The target is a Peptidase C39 family protein from Budvicia aquatica, possibly a single domain of it, and the binder is a 71-residue minibinder. Every structure and every binding outcome described here was computed, not measured in the laboratory.

Target sequence: MALRYKPPPSTCGPASLATILARYGSTETEADIAVQAYSSSRGTENWYLARYAQRLGYQYHFLTETDIAKVPTPSIIGVNVNRLNRAGNPSRAGHFITLLDSRDGYHLIADSLSGLHRLTAEEFEQKYRYRGFVLHIMKAEG

Starting binder sequence: MVIISEEVEKLIFDSDESRILTKKAKKLKEEGKDEDEIIEIILEELKKVLPGLSEEERRFMAFTLVFRVFN

Predicted starting complex, target first:
């Protein structure tokens, strides 16, 4: 569980990875990850995030899993999030968040936009639509 | 759960098919189609252009390409 969480200013991918790596004891910052994963104003490609993690000595899997309770943790997961657009109208936006743990009907989520949440399945579904896309990050030597 | 192999990973993220279908997804978004509708369209195209992938692998690729366009 992340001890200090601070929303990143520009991208959610690097923030999500930084959260996972901090849990594994890394001092890698979101800013370092953003640079090394070729982040731009249009975002960060998950492939470059994964390959940077591998360069640092971690392992990764991209995988599909429709049941969020079965997703191995920690992972970066793809969701849509309900929010208001600049005109003030409801919209759903694609987003990456960190799934830190799933147990006993709860999901521990770190979201760069809103912080750390412990959500029931119902609460999760009210805020997010889980899309089944997963980037699982593993410490190489277990 | 389906783990994506390294070979399929490269196909999803760094191939001509990926680039072409990303452009198609972008055009469909500009035409006003929603994310789920575009995923279905891209998945049907993947069945034609990449029949050798499994259904799960094509689903992963479709989700990835459309997610890229909406983010």

The starting design lay with its N-terminal loop along a target strand. Binder V2 and I4 formed backbone hydrogen bonds with target T64 and F62, while M1 rested on L63, E65 and P72. Helix 1 placed E9 and F13 near target W47 and F62. Helix 3 offered D36 to target R131 and E35 to N80. Helix 4 laid F60 against F62, T64 and F133 and F67 against G94, H95 and F96, with R68 paired to E45. This design was the first current lead.

The I3F/E9H/D36M/F63L variant was set against the current lead, and its binding to the target was predicted to be far inferior. In the lead, I3 lay on target H61, E9 hydrogen-bonded to W47 and Y60, D36 formed a salt bridge with R131, and F63 only grazed R131. The variant had no reliably modelled pose, so its new contacts cannot be read. Losing the D36 charge may have contributed, but four replacements came together. The lead was unchanged.

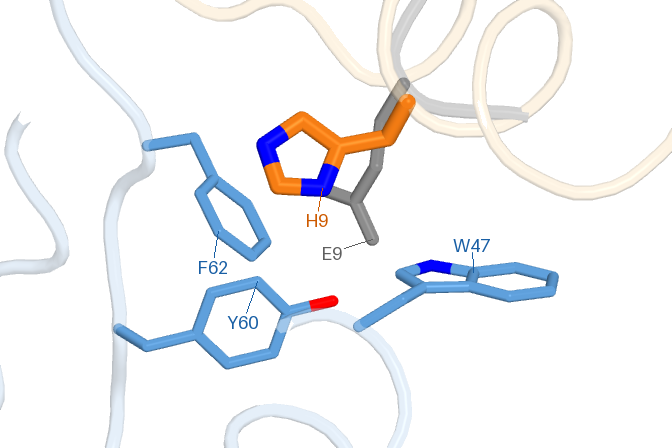
Close-up of E9H, with the variant laid onto the earlier design's pose: the old side chain is gray, the new one orange, and target residues W47, Y60 and F62 blue. These views use one predicted model apiece and draw its polar contacts as dashes; the text follows the consensus of the predictions, so the two can differ.

Within the binder, the V2P/F70D change was predicted to leave affinity for the target about the same. P2, in the N-terminal loop, kept the backbone hydrogen bond with target T64 and added side-chain contact there. D70, near the end of helix 4, made only slight contact with R42 and A93, where F70 had no steady partner. Elsewhere, M1 lost its contacts with E65, and F67 lost F96. These small gains and losses may have offset one another. The lead was unchanged.

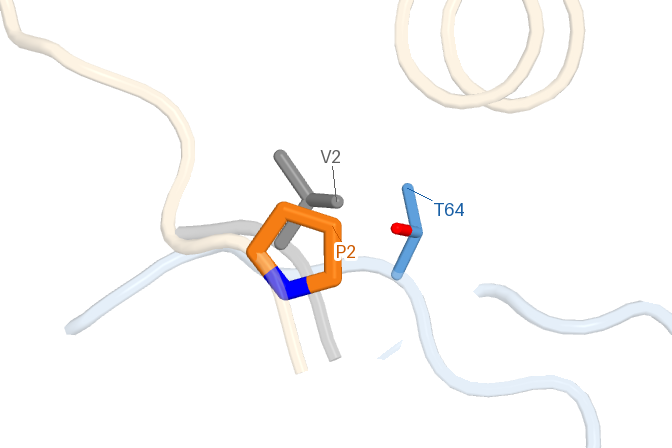
Close-up of V2P beside target residue T64.

The predicted binding outcome for E9L/T64Q, with the current lead as the point of comparison, was a gain. On helix 1, E9 had hydrogen-bonded to target W47 and Y60; L9 gave up those bonds but stayed against F62. On helix 4, T64 had only brushed F133, whereas Q64 hydrogen-bonded to N46 and rested on F96. A greasy side chain at 9 and a longer polar one at 64 plausibly suited these neighbors, though the two effects were not separated. This variant became the current lead.

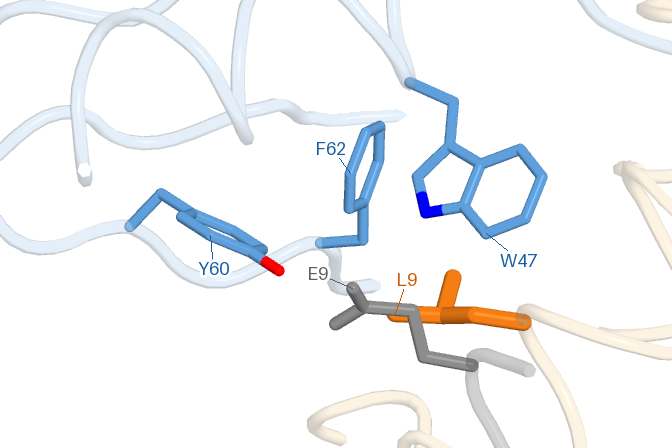
Close-up of E9L beside target residues W47, Y60 and F62.

The F63Q/F67Q variant was compared with the current lead, and its binding was predicted to be far inferior. Both positions are on helix 4, and both phenylalanines had lain across a broad patch including target G94, F96 and, for F63, R131 and F133. Q63 hydrogen-bonded to the backbone of R131 and kept F133; Q67 hydrogen-bonded to the backbones of V79 and H95 while still touching G94, F96 and F133. The new polar bonds probably did not repay the lost aromatic surface at one or both positions. The lead was unchanged.

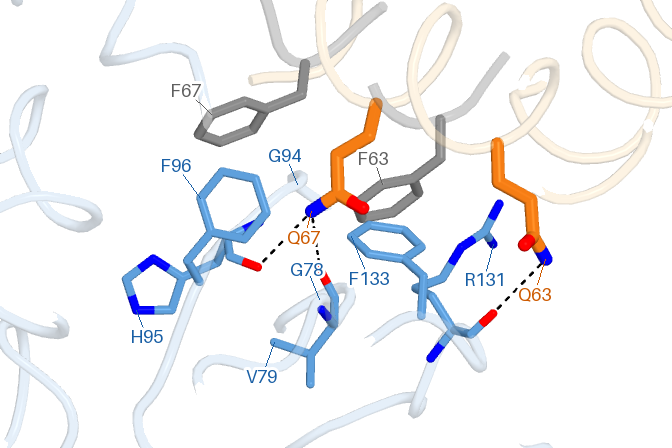
Close-up of F63Q and F67Q beside target residues G78, V79, G94, H95, F96, R131 and F133.

Within the binder, the K10N/D14Q/R19Q/Q64W change was predicted to decrease affinity for the target sharply. N10 and Q14, on helix 1, did no more than brush target W47, and position 19 on helix 2 had no steady contact before or after. On helix 4, W64 covered N46, F96 and F133 but lost the hydrogen bond to N46. F13 also lost contact with F62. Tryptophan's bulk may have disturbed the fit, but the bundle leaves this open. The lead was unchanged.

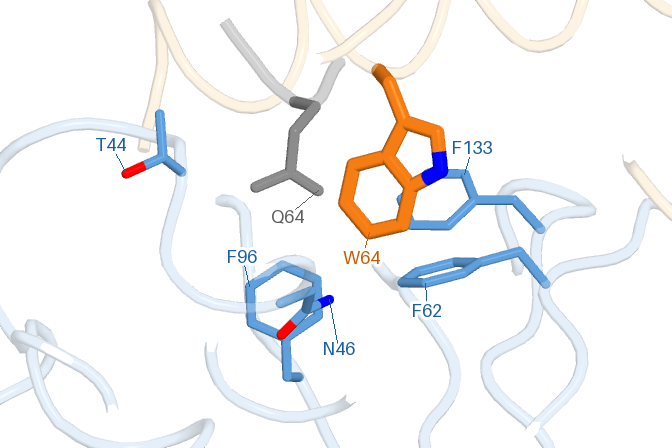
Close-up of Q64W beside target residues T44, N46, F62, F96 and F133.

The predicted binding outcome for V2H/K26Y, with the current lead as the point of comparison, was a loss. H2 preserved the backbone hydrogen bond with target T64, and position 26 on helix 2 had no steady target contact with either residue. I4 lost L63, while E35 exchanged its contacts at A93 and G94 for a hydrogen bond to N80. D36 regained a salt bridge with R131. These contacts do not clearly explain the loss. The lead was unchanged.

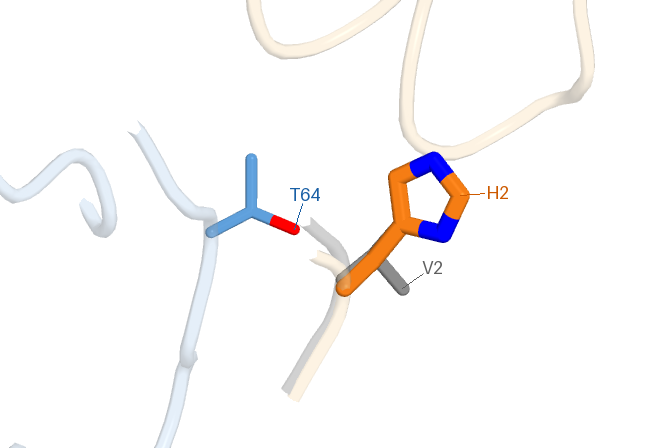
Close-up of V2H beside target residue T64.

The K10L/F13N/E56Y/F67M variant was measured computationally against the current lead, and its binding was predicted to be far inferior. Before the change, F13 touched target T44, W47 and F62, and F67 reached C12, G94, H95 and F96; K10 and E56 had smaller roles near W47 and T64. The new pose was too uncertain to interpret. Two aromatic side chains had been removed from aromatic surroundings, a plausible but unproven cause. The lead was unchanged.

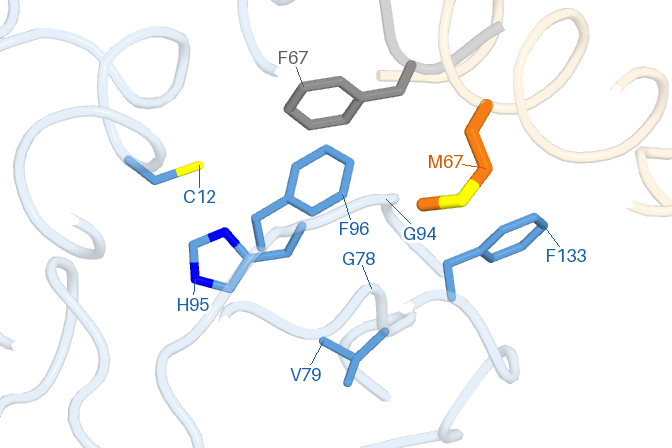
Close-up of F67M beside target residues C12, G78, V79, G94, H95, F96 and F133.

Within the binder, the R19Y/F60H/F63E change was predicted to decrease affinity for the target greatly. R19 had no steady partner, but F60 rested on target F62 and F133, and F63 covered G78, V79, G94, F96, R131 and F133. No trustworthy pose emerged for the variant. Replacing two helix 4 phenylalanines with more polar side chains may have cost too much greasy contact at once, though neither was tested alone. The lead was unchanged.

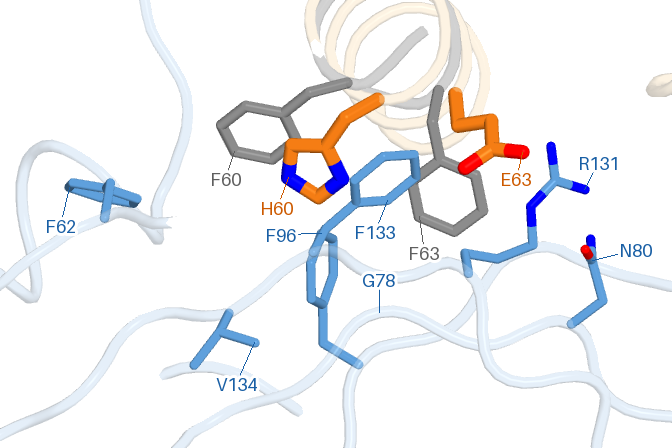
Close-up of F63E and F60H, with the variant laid onto the earlier design's pose, beside target residues F62, G78, N80, F96, R131, F133 and V134.

The predicted binding outcome for D36H/Q64L/N71F, with the current lead as the point of comparison, was a large loss. On helix 3, H36 lost D36's light touches on target N80 and R92. L64 met F133 but gave up the hydrogen bond to N46 and the contact with F96. In the C-terminal loop, F71 gained G94 and F96. Losing the polar link at N46 may have mattered more than the added greasy contact. The lead was unchanged.

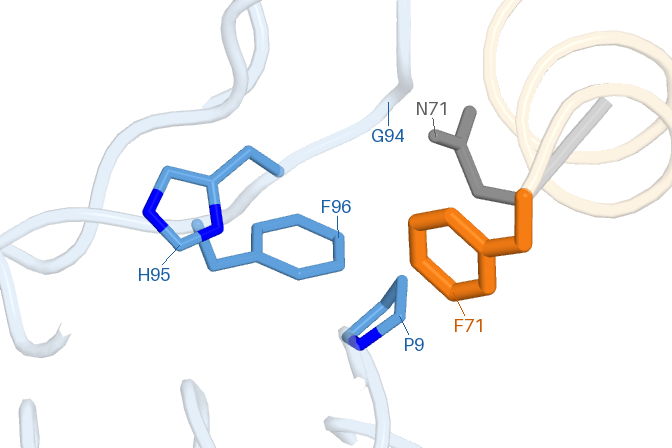
Close-up of N71F, with the earlier binder laid onto the new pose, beside target residues P9, G94, H95 and F96.

The D14E/K26Y/R59F/F63E variant was set beside the current lead, and its binding was predicted to be superior. E14 gained a hydrogen bond to target W47, while Y26 still had no steady contact. On helix 4, F59 moved from R59's partner, F133, to T64 and G132. E63 gave up much of F63's broad contact but kept F133 and formed a salt bridge with R131. That opposite-charge pairing may have helped, yet the whole pose shifted and four changes share the result. This variant became the current lead.

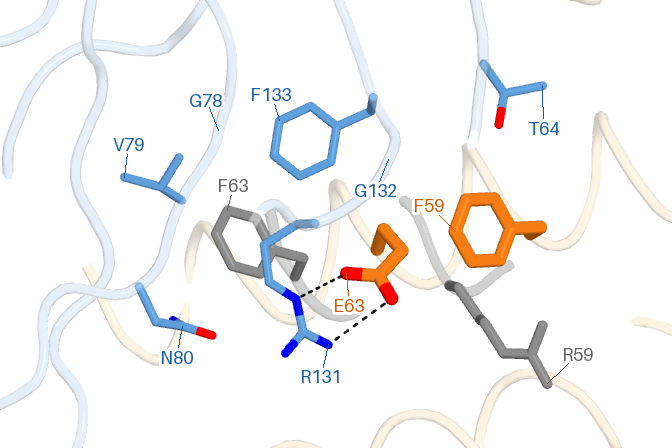
Close-up of F63E and R59F beside target residues T64, G78, V79, N80, R131, G132 and F133.

Within the binder, the L53F/F67N change was predicted to decrease affinity for the target greatly. Position 53, in a loop, had no steady contact before or after. F67 had touched target G78, G94, H95, F96, R131 and F133; N67 retained only F96. The pose also shifted, and D36 lost its salt bridges with R129 and R131. Asparagine was probably too small and polar to replace the phenylalanine. The lead was unchanged.

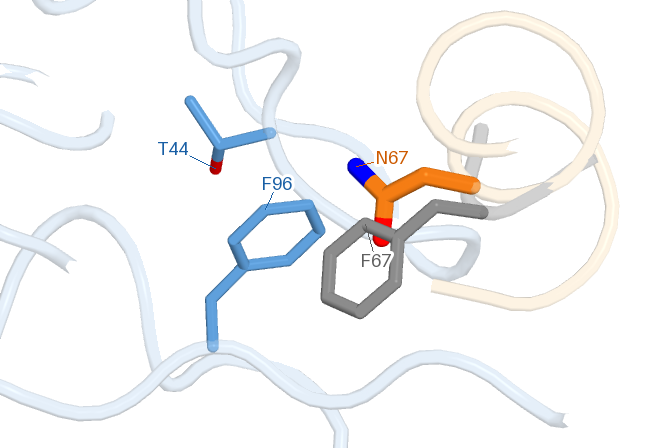
Close-up of F67N, with the earlier binder laid onto the new pose, beside target residues T44 and F96.

The predicted binding outcome for E14V/E35Q/D36T, with the current lead as the point of comparison, was a loss. V14 lost the hydrogen bond to target W47 and merely brushed it. Q35 preserved the bond to N80. T36 kept a faint contact with R129, whereas D36 had formed salt bridges with R92, R129 and R131. Removing a negative charge from among three arginines is a likely contributor. The lead was unchanged.

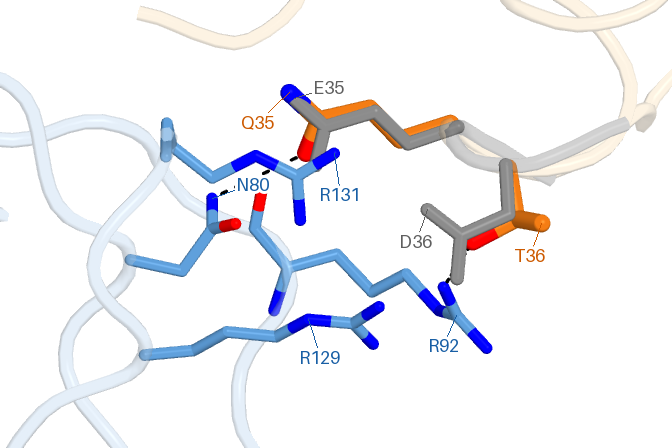
Close-up of E35Q and D36T beside target residues N80, R92, R129 and R131.

The M1H/F67N variant was compared with the current lead, and its binding was predicted to be far inferior. H1 retained all of M1's contacts: target L63, E65 and P72, plus the backbone hydrogen bond to E65. N67 again kept only F96 from F67's wide patch. E6 lost a hydrogen bond to Y60, while E35 gained a salt bridge with R131. The lost aromatic contact at 67 is the likelier cause, though not an isolated one. The lead was unchanged.

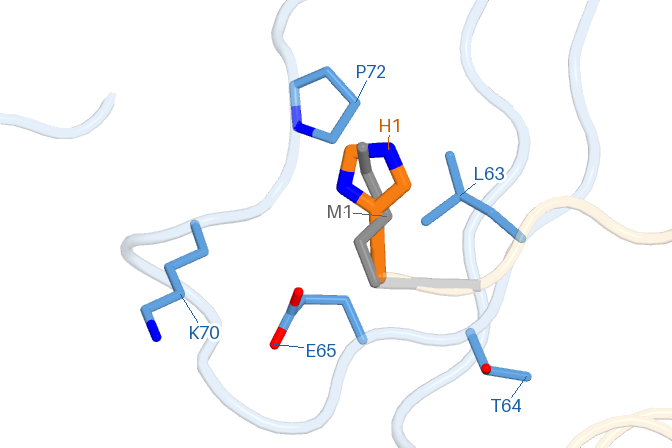
Close-up of M1H beside target residues L63, T64, E65, K70 and P72.

Within the binder, the K10L/E56P/N71Q change was predicted to increase affinity for the target. L10 settled on target W47, where K10 had no steady contact. P56, on helix 4, touched T64 as lightly as E56 had. Q71 rested on G43 and hydrogen-bonded to the backbone of T44, replacing N71's scattered light touches. E6 lost Y60 and F67 lost R131. The firmer contacts at 10 and 71 may have outweighed those losses. This variant became the current lead.

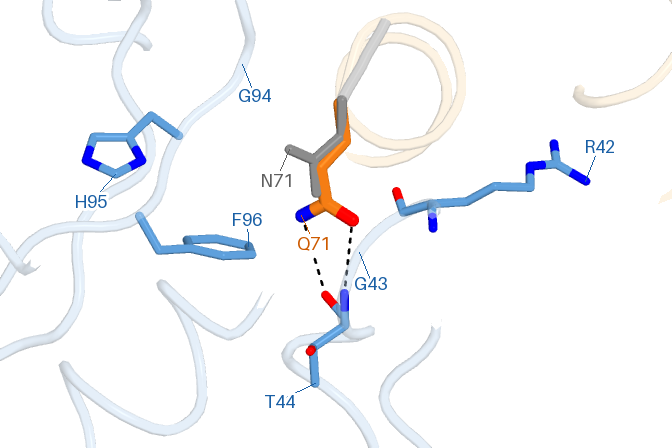
Close-up of N71Q beside target residues R42, G43, T44, G94, H95 and F96.

The predicted binding outcome for M1F/F13R/D36E/F60L, with the current lead as the point of comparison, was a large loss. F1 kept M1's contacts. R13 stayed on target W47 and hydrogen-bonded to Y48, but lost F62. E36 held R129 and not R131, while L60 kept T64 and F133 but lost F62 and L63. Reduced aromatic contact around F62 is a plausible cause, shared among several changes. The lead was unchanged.

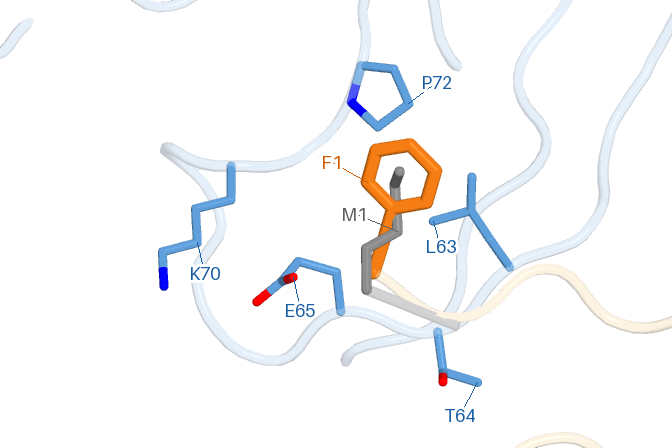
Close-up of M1F beside target residues L63, T64, E65, K70 and P72.

The E14L/D36W/F59L/F70W variant was judged against the current lead, and its binding was predicted to be far inferior. L14 lost the hydrogen bond to target W47, and L59 lost F59's contacts with T64 and G132. W36 lay on R129 but could not replace D36's salt bridges with R129 and R131. W70 kept the backbone hydrogen bond with G94. The missing negative charge at 36 may have contributed. The lead was unchanged.

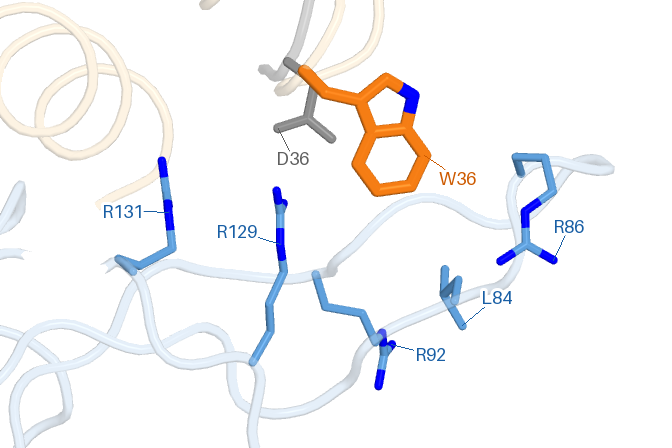
Close-up of D36W beside target residues L84, R86, R92, R129 and R131.

Within the binder, the E63I/Q71N change was predicted to decrease affinity for the target. I63 still touched target R131 but lost the salt bridge and F133. N71 returned to slight contacts with R42, R83 and G94, without Q71's hydrogen bond to the backbone of T44. L10 also lost W47, and F59 lost T64 and G132. An uncharged side chain at 63 could not pair with the arginine, a probable part of the loss. The lead was unchanged.

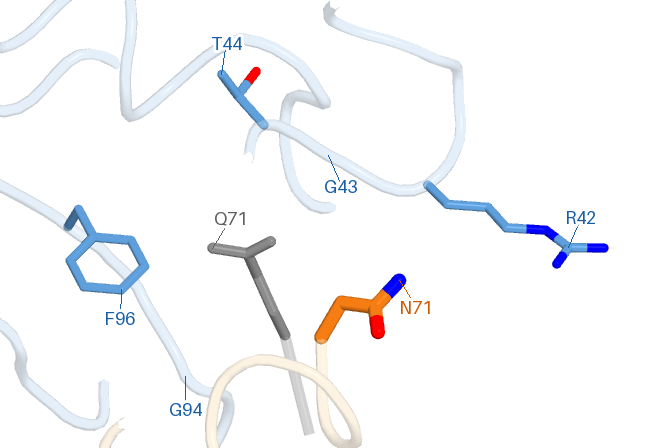
Close-up of Q71N beside target residues R42, G43, T44, G94 and F96.

The predicted binding outcome for D36W/Q71H, with the current lead as the point of comparison, was a loss. W36 lay against target R129 and R131 without D36's salt bridges. H71 left G43 and T44 for A93 and G94, hydrogen-bonding to the backbone of G94. E35 gained a salt bridge with R131 but lost its hydrogen bond to N80. Aromatic contact with the arginines probably did not make up for the missing charge pairing. The lead was unchanged.

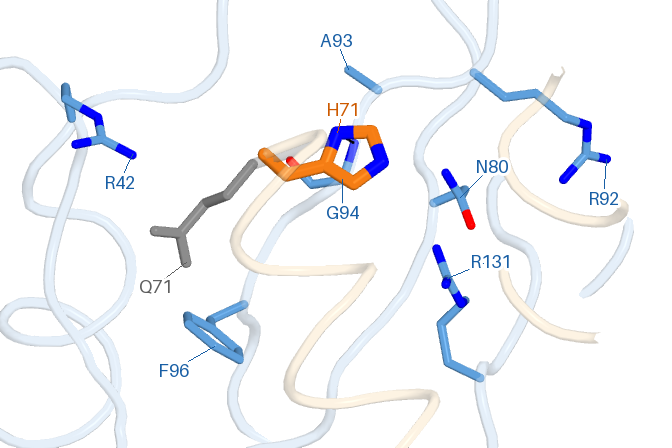
Close-up of D36W and Q71H, featuring Q71H, beside target residues R42, N80, R92, A93, G94, F96 and R131.

The best design overall was therefore the K10L/E56P/N71Q variant, which also carried E9L/T64Q and D14E/K26Y/R59F/F63E. Its binding was predicted to be far stronger than the starting design's.

Final binder sequence: MVIISEEVLLLIFESDESRILTKKAYKLKEEGKDEDEIIEIILEELKKVLPGLSEPERFFMAEQLVFRVFQ

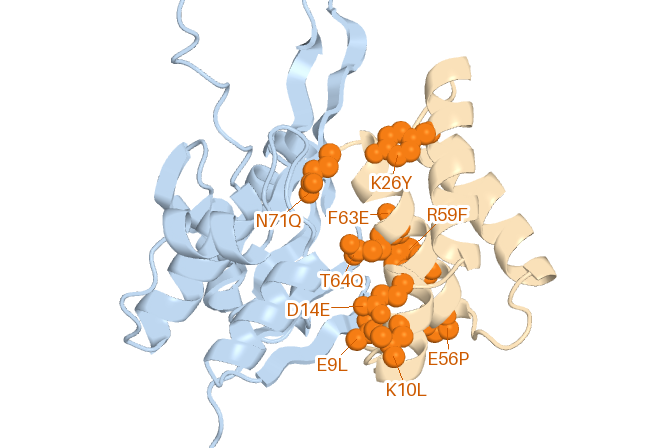
The whole final complex, with the target pale blue, the binder pale orange, and the side chains that differ from the start shown as orange spheres.

The predictions favor a binder that joins greasy contact to well-placed charge. F67 has the most consistent support: glutamine, methionine and asparagine all accompanied large losses, so an aromatic side chain is favored against target G94, H95 and F96. F13 and F60 also appear worth keeping near W47, F62 and F133, though their replacements were always bundled with others. Leucines at 9 and 10 fit the greasy surface around W47 and F62 in the final design.

At 36, aspartate suits the target's arginines; every replacement tried there accompanied a loss, even glutamate. Glutamate at 63 can pair with R131, but its value seems to depend on its surroundings, since it appeared in both a losing and a winning variant. Glutamate at 14, and glutamine at 64 and 71, offer useful polar contacts with W47, N46 and the T44 backbone. The loop at 1–4 should keep its backbone pairing, although that pairing alone did not secure a good outcome. The changes to avoid are shrinking or polarizing F67, and trading D36's charge for bulk. Elsewhere, credit remains shared among replacements made together.